A binder for this site on SdhE, an FAD assembly factor from a Candidatus Competibacteraceae bacterium, faces a mixed chemical surface. Its helices display leucines, alanines and aromatic rings beside charged side chains, so covering the nonpolar patches risks taking water away from groups that need polar partners. The binder here is a nanobody (VHH).

Target sequence: MKELDLLTLGYLERHYAAASAEERQAFAELLELQDPVLMSYMVGRATPAEPITAKVVNVMRTLLNDADAS

Starting nanobody: QVQLVESGGGLVQAGGSLRLSCAASRSIFSILIMGWYRQAPGKQRELVADISSEGSTYYADSVKGRFTIARDNAKNTAYLQMNSLKPEDTAVYYCNAIFDGDTVRNLWGQGTQVTVSS

Predicted complex (target, then binder):
Amino acid sequence: MKELDLLTLGYLERHYAAASAEERQAFAELLELQDPVLMSYMVGRATPAEPITAKVVNVMRTLLNDADAS
Amino acid sequence: QVQLVESGGGLVQAGGSLRLSCAASRSIFSILIMGWYRQAPGKQRELVADISSEGSTYYADSVKGRFTIARDNAKNTAYLQMNSLKPEDTAVYYCNAIFDGDTVRNLWGQGTQVTVSS
């Protein structure tokens, strides 16, 4: 899914190097999800129950706003 | 298909050293991050170390100063040098790669056992 690729690459480029070990692991586990599930998180239709994963999702959601502004 | 081939685990006495290797089977994809996670019995899997394609490294606090991660981009291989090993380092160590093919994906190795005796 092209939209998901932009968000995942954007996170890797902008946020991953500063992320904690738990955030890095949560990001890697998000990449295991089926695209419709991950997209539902990105557009705000669902939120992960795990707080660390929800934090990573919130950061990725900000990249949608950056893409719109560019 | 890309596969991760792990080696280098085993049994070692406390204070000893081991070197883990993880090679990707193909080079047609950009490998963005390579690293190791570990999982001890009864514990959650945790990140140990990773390294970017540009050489930027990360280490968990529990291994800083004892473990060194390195990467050979020409061989798509990462190495984890584990020095001053402690019994608490005993775990299954899983290689991980995040790569960009048609889509961004992650891949896990099969795991290799590291056992540190006191």

All structures and outcomes below are computed predictions of the interface, and none has been checked by experiment. Residues are numbered sequentially along each chain, with no antibody numbering scheme.

In the starting model, the nanobody's CDR3 loop lies against target Thr8, Leu9, Phe27 and Leu31, while CDR1 and CDR2 meet at target Tyr16. CDR2 and the framework share target Ala21 and Arg24, and the framework also reaches Gln25 and Glu32. Each variant is made from, and compared with, the best design so far, called the template.

The first variant, Asp50Val with Tyr58His, ranks far worse. Both positions are in CDR2. In the template, Asp50 hydrogen-bonds to target Tyr16 and forms a salt bridge with Arg24, while binder Tyr58 rests on target Ala21 and Arg24 and hydrogen-bonds to the Ala21 backbone. Valine cannot replace the aspartate's polar interactions, and histidine offers a smaller ring. Either could matter, but the variant has no reliable pose to inspect.

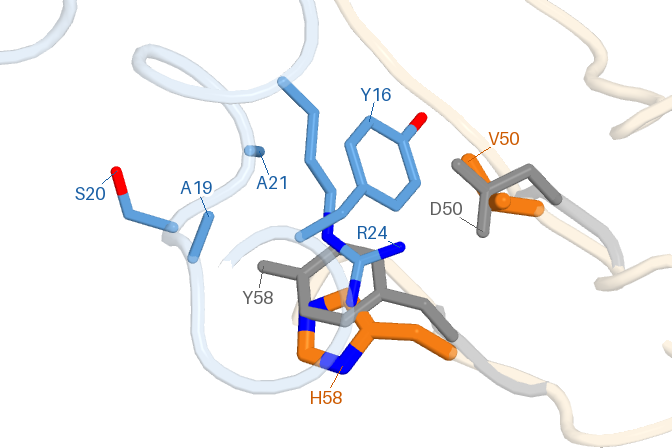
Asp50Val and Tyr58His are overlaid on the template's pose near target Tyr16, Ala21 and Arg24, with old side chains gray, new ones orange and target residues blue. Throughout, dashed lines are the polar contacts of just the one model drawn; the text follows the consensus of the predictions, so the two can differ.

Val104Phe and Asn106Tyr, both in CDR3, bring a large predicted loss. Val104 sits among target Thr8, Leu9 and Leu31, and binder Asn106 hydrogen-bonds to target Glu32 and the backbone of Ala28. Two aromatic rings may be too bulky here, although the resulting complex is too uncertain to confirm that.

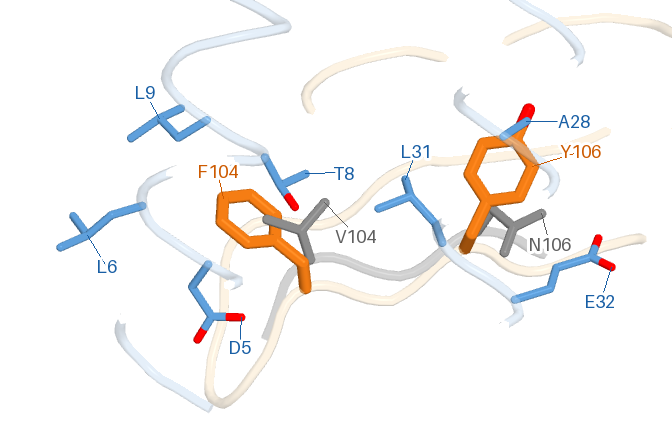
Val104Phe and Asn106Tyr are shown with target Thr8, Leu9, Ala28, Leu31 and Glu32.

With Asp50Asn and Tyr58Val, the modelled interface deteriorates sharply, and no dependable placement emerges. Asparagine keeps roughly the shape of aspartate but lacks the charge that pairs with target Arg24. Valine removes the ring that covers target Ala21, so the damage cannot be assigned to charge alone.

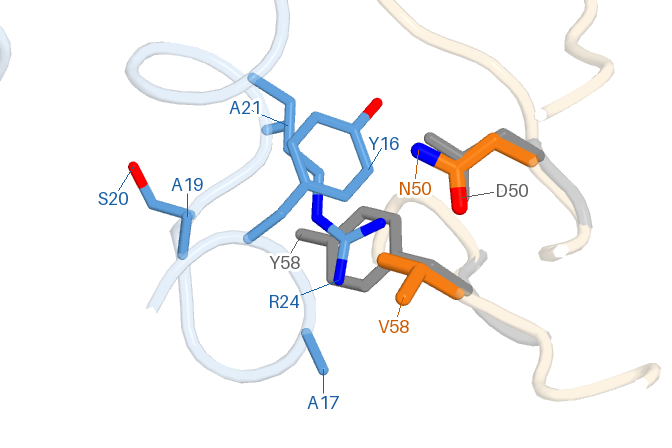
Asp50Asn and Tyr58Val are laid onto the template's pose beside target Tyr16, Ala21 and Arg24.

Combining Leu32Val in CDR1 with Asp50Leu is predicted to weaken binding greatly. Leu32 only grazes target Leu9 and Leu12, so suspicion falls more on position 50, where a hydrocarbon would face the charge of target Arg24. Without a trustworthy pose, this remains an inference.

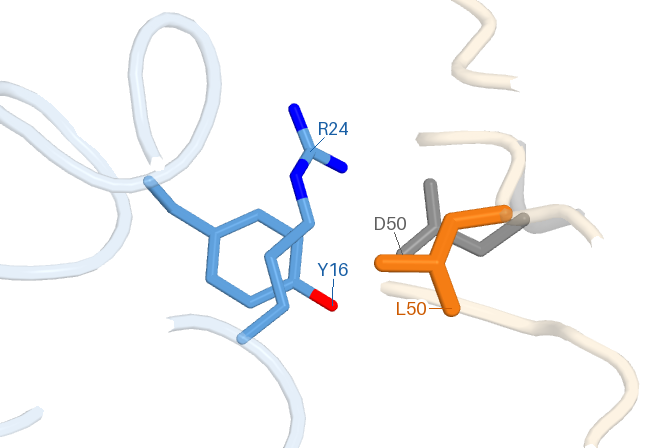
Asp50Leu is superimposed on the template's pose with target Tyr16 and Arg24.

Asp50Glu with the CDR3 mutation Arg105Tyr ranks far below the template and leaves the docking uncertain. Arg105 makes only marginal contact with target Leu31. Glutamate keeps the negative charge but adds a methylene, so the interactions with target Tyr16 and Arg24 may depend on reach as well, though the new tyrosine could also be responsible.

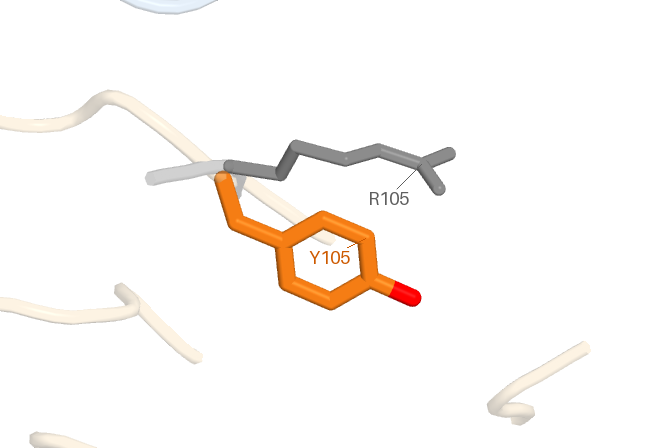
Arg105Tyr is overlaid on the template's pose, with no target residue near enough to draw.

Ile33Phe in CDR1 and Asp100Pro in CDR3 are together predicted to be very harmful. Ile33 leans on target Tyr16, whereas binder Asp100 hardly reaches target Leu9. The larger ring might crowd the tyrosine, or proline might distort the loop; the model offers no settled arrangement to distinguish these possibilities.

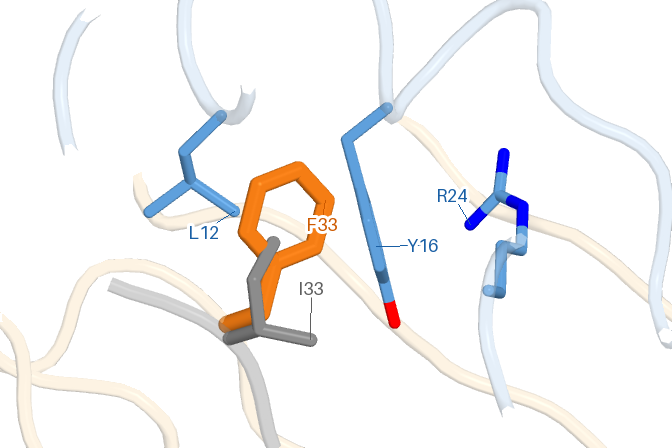
Ile33Phe appears with target Leu12, Tyr16 and Arg24.

Ile28Ser in CDR1 with Asp102Gly in CDR3 ranks better, and both enter the template. The contacts do not explain the gain: binder position 28 has no steady partner, and position 102 brushes target Asp5 both before and after. Removing a negative charge near that aspartate may ease repulsion, but neither mutation is tested alone.

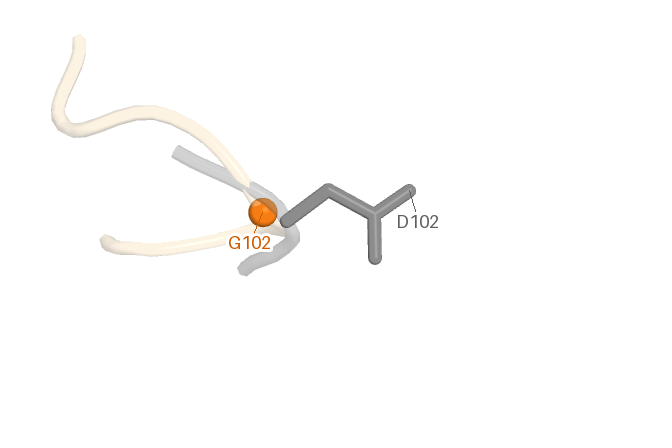
Asp102Gly is shown with no target residue within drawing distance.

The pair Gly102Pro and Asn106Gly produces a large predicted loss. Proline keeps the faint contact with target Asp5. Glycine at 106 gives up the hydrogen bonds to target Ala28 and Glu32 and most of the contact with Leu31, although framework Trp108 gains packing against that glutamate. The missing amide is the more visible explanation, but a stiffer loop may contribute.

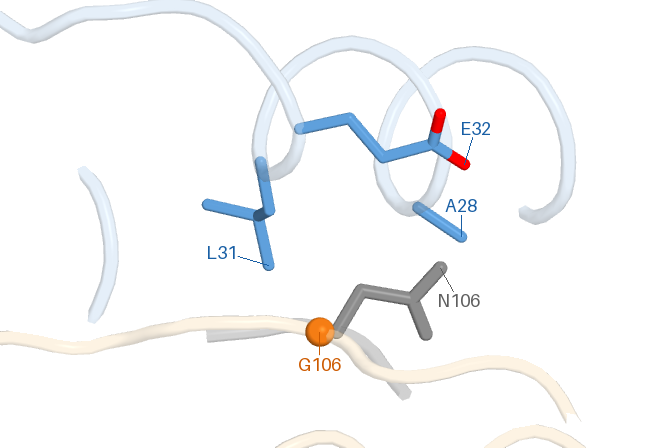
Asn106Gly is seen beside target Ala28, Leu31 and Glu32.

Arg105Lys with Asn106Asp ranks far worse and yields no credible binding geometry. Lysine preserves the charge at a peripheral position. Aspartate, however, replaces a hydrogen-bond donor with a carboxylate, which would probably repel target Glu32.

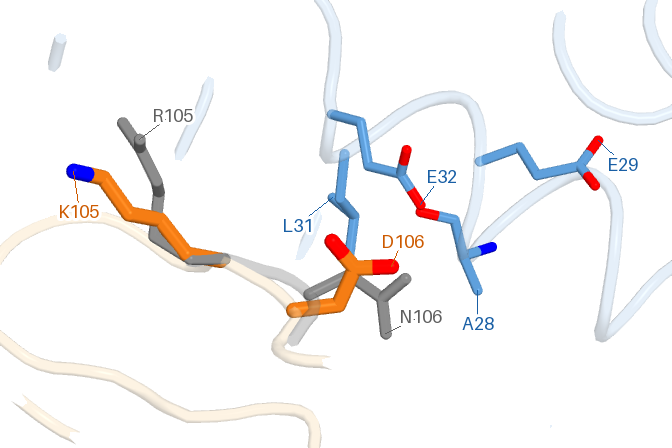
Arg105Lys and Asn106Asp are placed on the template's pose near target Ala28, Glu29, Leu31 and Glu32.

When Tyr58Phe accompanies Asn106Asp, the modelled interface deteriorates severely. This time the contacts can be read. Phe58 loses the hydrogen bond to target Ala21 but still covers Ala21 and Arg24. Binder Asp106 loses both hydrogen bonds and sits close to the like charge of target Glu32, which supports the idea of repulsion.

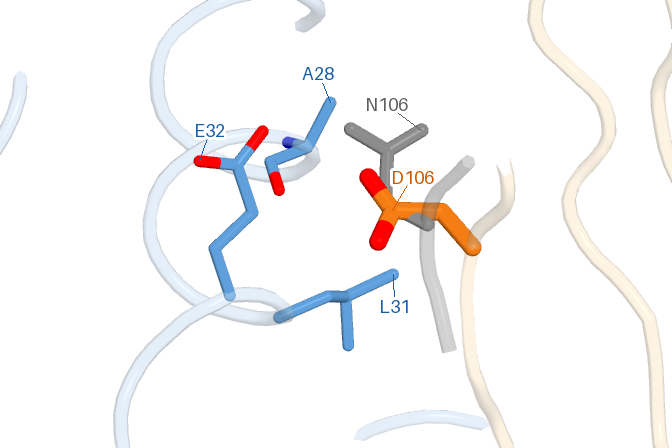
Asn106Asp is drawn with target Ala28, Leu31 and Glu32.

Tyr58Phe with Val104Leu is predicted to strengthen binding, and this variant becomes the template. Phe58 retains the ring's packing. Leu104 keeps target Thr8 and Leu31 and reaches Leu12 in place of Leu9, while binder Leu32 also settles against target Leu12. The longer aliphatic chain plausibly fills this nonpolar patch better. Since Tyr58Phe is tolerated here, Asn106Asp is the likelier cause of the preceding loss.

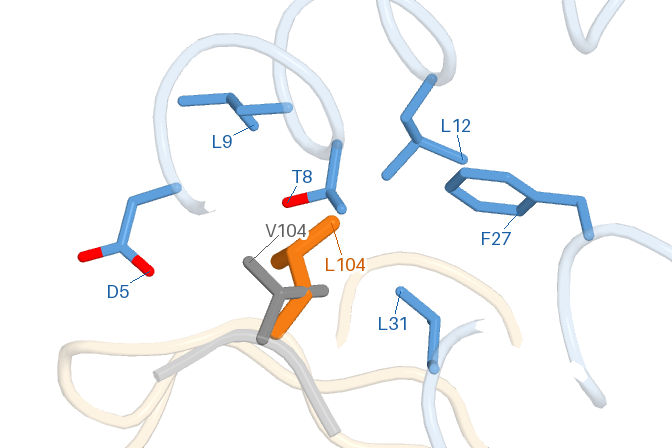
Val104Leu is shown among target Thr8, Leu9, Leu12, Phe27 and Leu31.

Ser30Arg in CDR1 and Ser56Gly in CDR2 give a predicted gain and are carried forward. Neither position touches the target consistently, before or after, so direct contacts offer no explanation. An effect on loop shape or overall charge is possible.

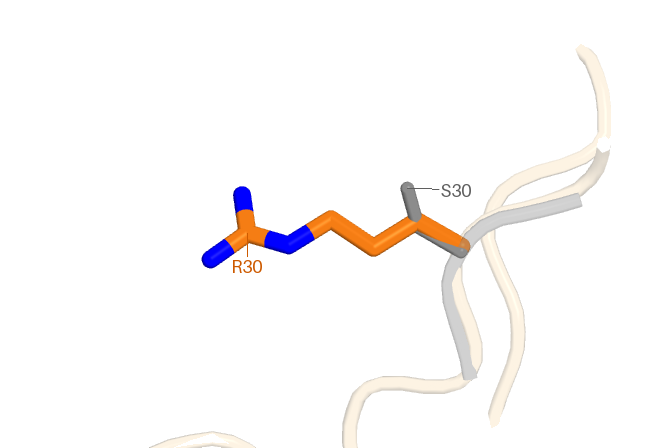
Ser30Arg appears without target residues, as none is close enough to draw.

The reversion Leu104Val, together with Asn106Gln, ranks worse. Val104 keeps target Thr8, Leu9 and Leu31, the leucine's partners in the current template, and adds a backbone hydrogen bond to target Asp5, but binder Leu32 loses its packing with target Leu12. Binder Gln106 lies against target Leu31 and Glu32 without the asparagine's hydrogen bond to the glutamate. Either loss could account for the result.

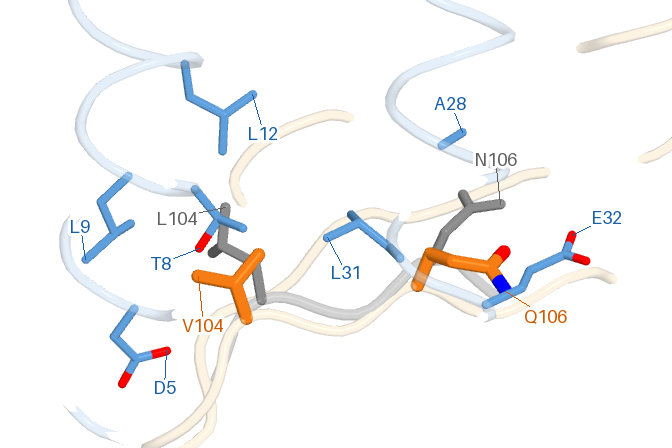
Leu104Val and Asn106Gln are pictured with target Asp5, Thr8, Leu9, Leu12, Leu31 and Glu32.

Phe58Ala plus Asn106Asp is predicted to be highly harmful, and the nanobody can no longer be positioned with confidence. Alanine removes the ring over target Ala21 and Arg24, while aspartate would again confront target Glu32. Two separate parts of the interface probably suffer at once.

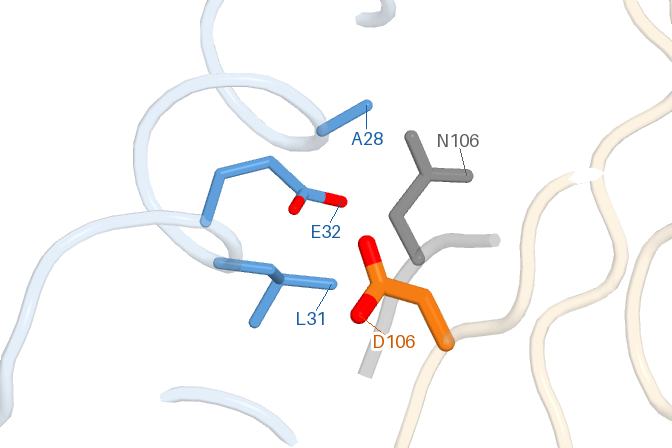
Asn106Asp is displayed next to target Ala28, Leu31 and Glu32.

Arg105Lys and Asn106His lead to a predicted loss. Lys105 drops the slight contact with target Leu31, yet binder His106 keeps a hydrogen bond to target Glu32 and packs against Ala28, Leu31 and Glu32. These contacts do not readily explain the decline, a reminder that touching more residues need not mean a better fit.

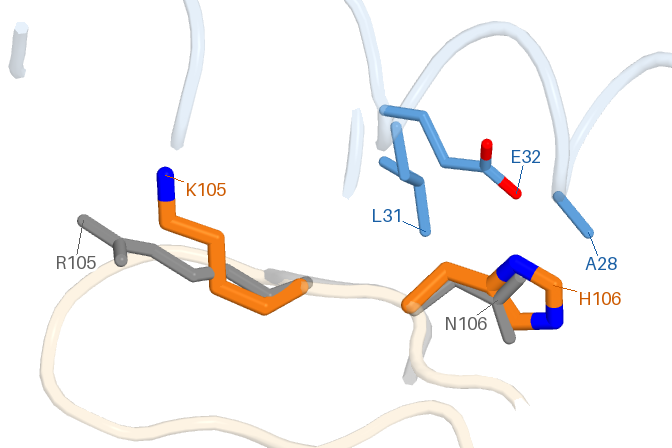
Arg105Lys and Asn106His are shown alongside target Ala28, Leu31 and Glu32.

With Leu32Val and Leu104Ala, the modelled interface deteriorates. Val32 still meets target Leu12, but binder Ala104 no longer reaches target Leu9, and binder Ile33 loses the packing it has with target Leu12 in the template. Binder Asp100 now contacts Leu9 instead, and backbone-mediated hydrogen bonds link binder positions 104 and 106 to target Thr8 and Ala28, respectively. These additions apparently do not compensate for the smaller nonpolar side chains.

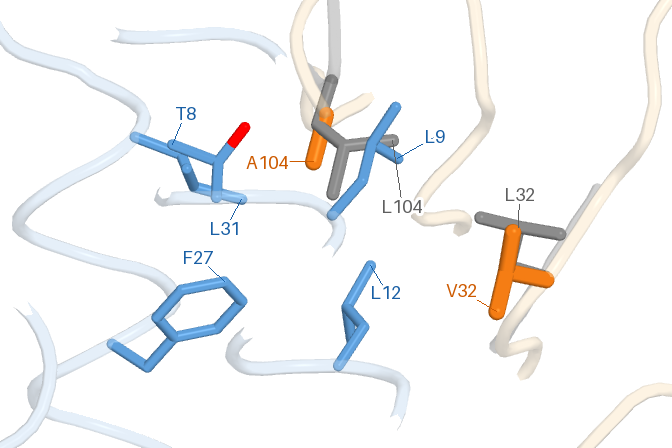
Leu32Val and Leu104Ala are seen with target Thr8, Leu9, Leu12, Phe27 and Leu31.

The best design overall carries Ile28Ser, Ser30Arg, Ser56Gly, Tyr58Phe, Asp102Gly and Val104Leu. It ranks far better than the starting nanobody, and its interface is predicted with confidence.

Final nanobody: QVQLVESGGGLVQAGGSLRLSCAASRSSFRILIMGWYRQAPGKQRELVADISSEGGTFYADSVKGRFTIARDNAKNTAYLQMNSLKPEDTAVYYCNAIFDGGTLRNLWGQGTQVTVSS

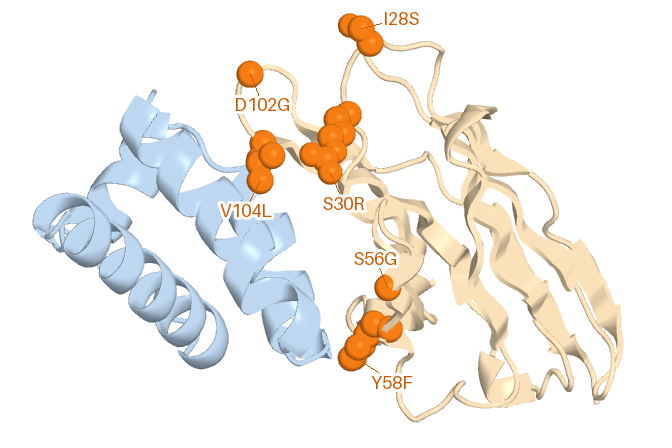
The final complex shows the target in pale blue and the binder in pale orange, with side chains that differ from the start as orange spheres.

For this target, the predictions favor aliphatic packing flanked by closely matched polar groups, with the caution that every mutation was tested in a pair. Binder position 104 does best with leucine against target Thr8, Leu9 and Leu31. Around it, binder Leu32 and Ile33 cover target Leu12, and binder Ile98 covers target Phe27, Ala28 and Leu31. Position 50 favors aspartate, facing target Tyr16 and Arg24, and position 106 favors asparagine, a short, neutral donor to target Glu32. Position 58 suits an aromatic ring over target Ala21 and Arg24, with the hydroxyl apparently dispensable. Framework Tyr37, Arg45, Leu47 and Trp108 also make contacts, but were never varied.

The same predictions argue against replacing binder Asp50, even with glutamate or asparagine, placing a negative charge or glycine at 106, and shrinking the side chain at 58 or 104. More tentatively, they also disfavor bulky aromatic rings at 33, 104 and 106.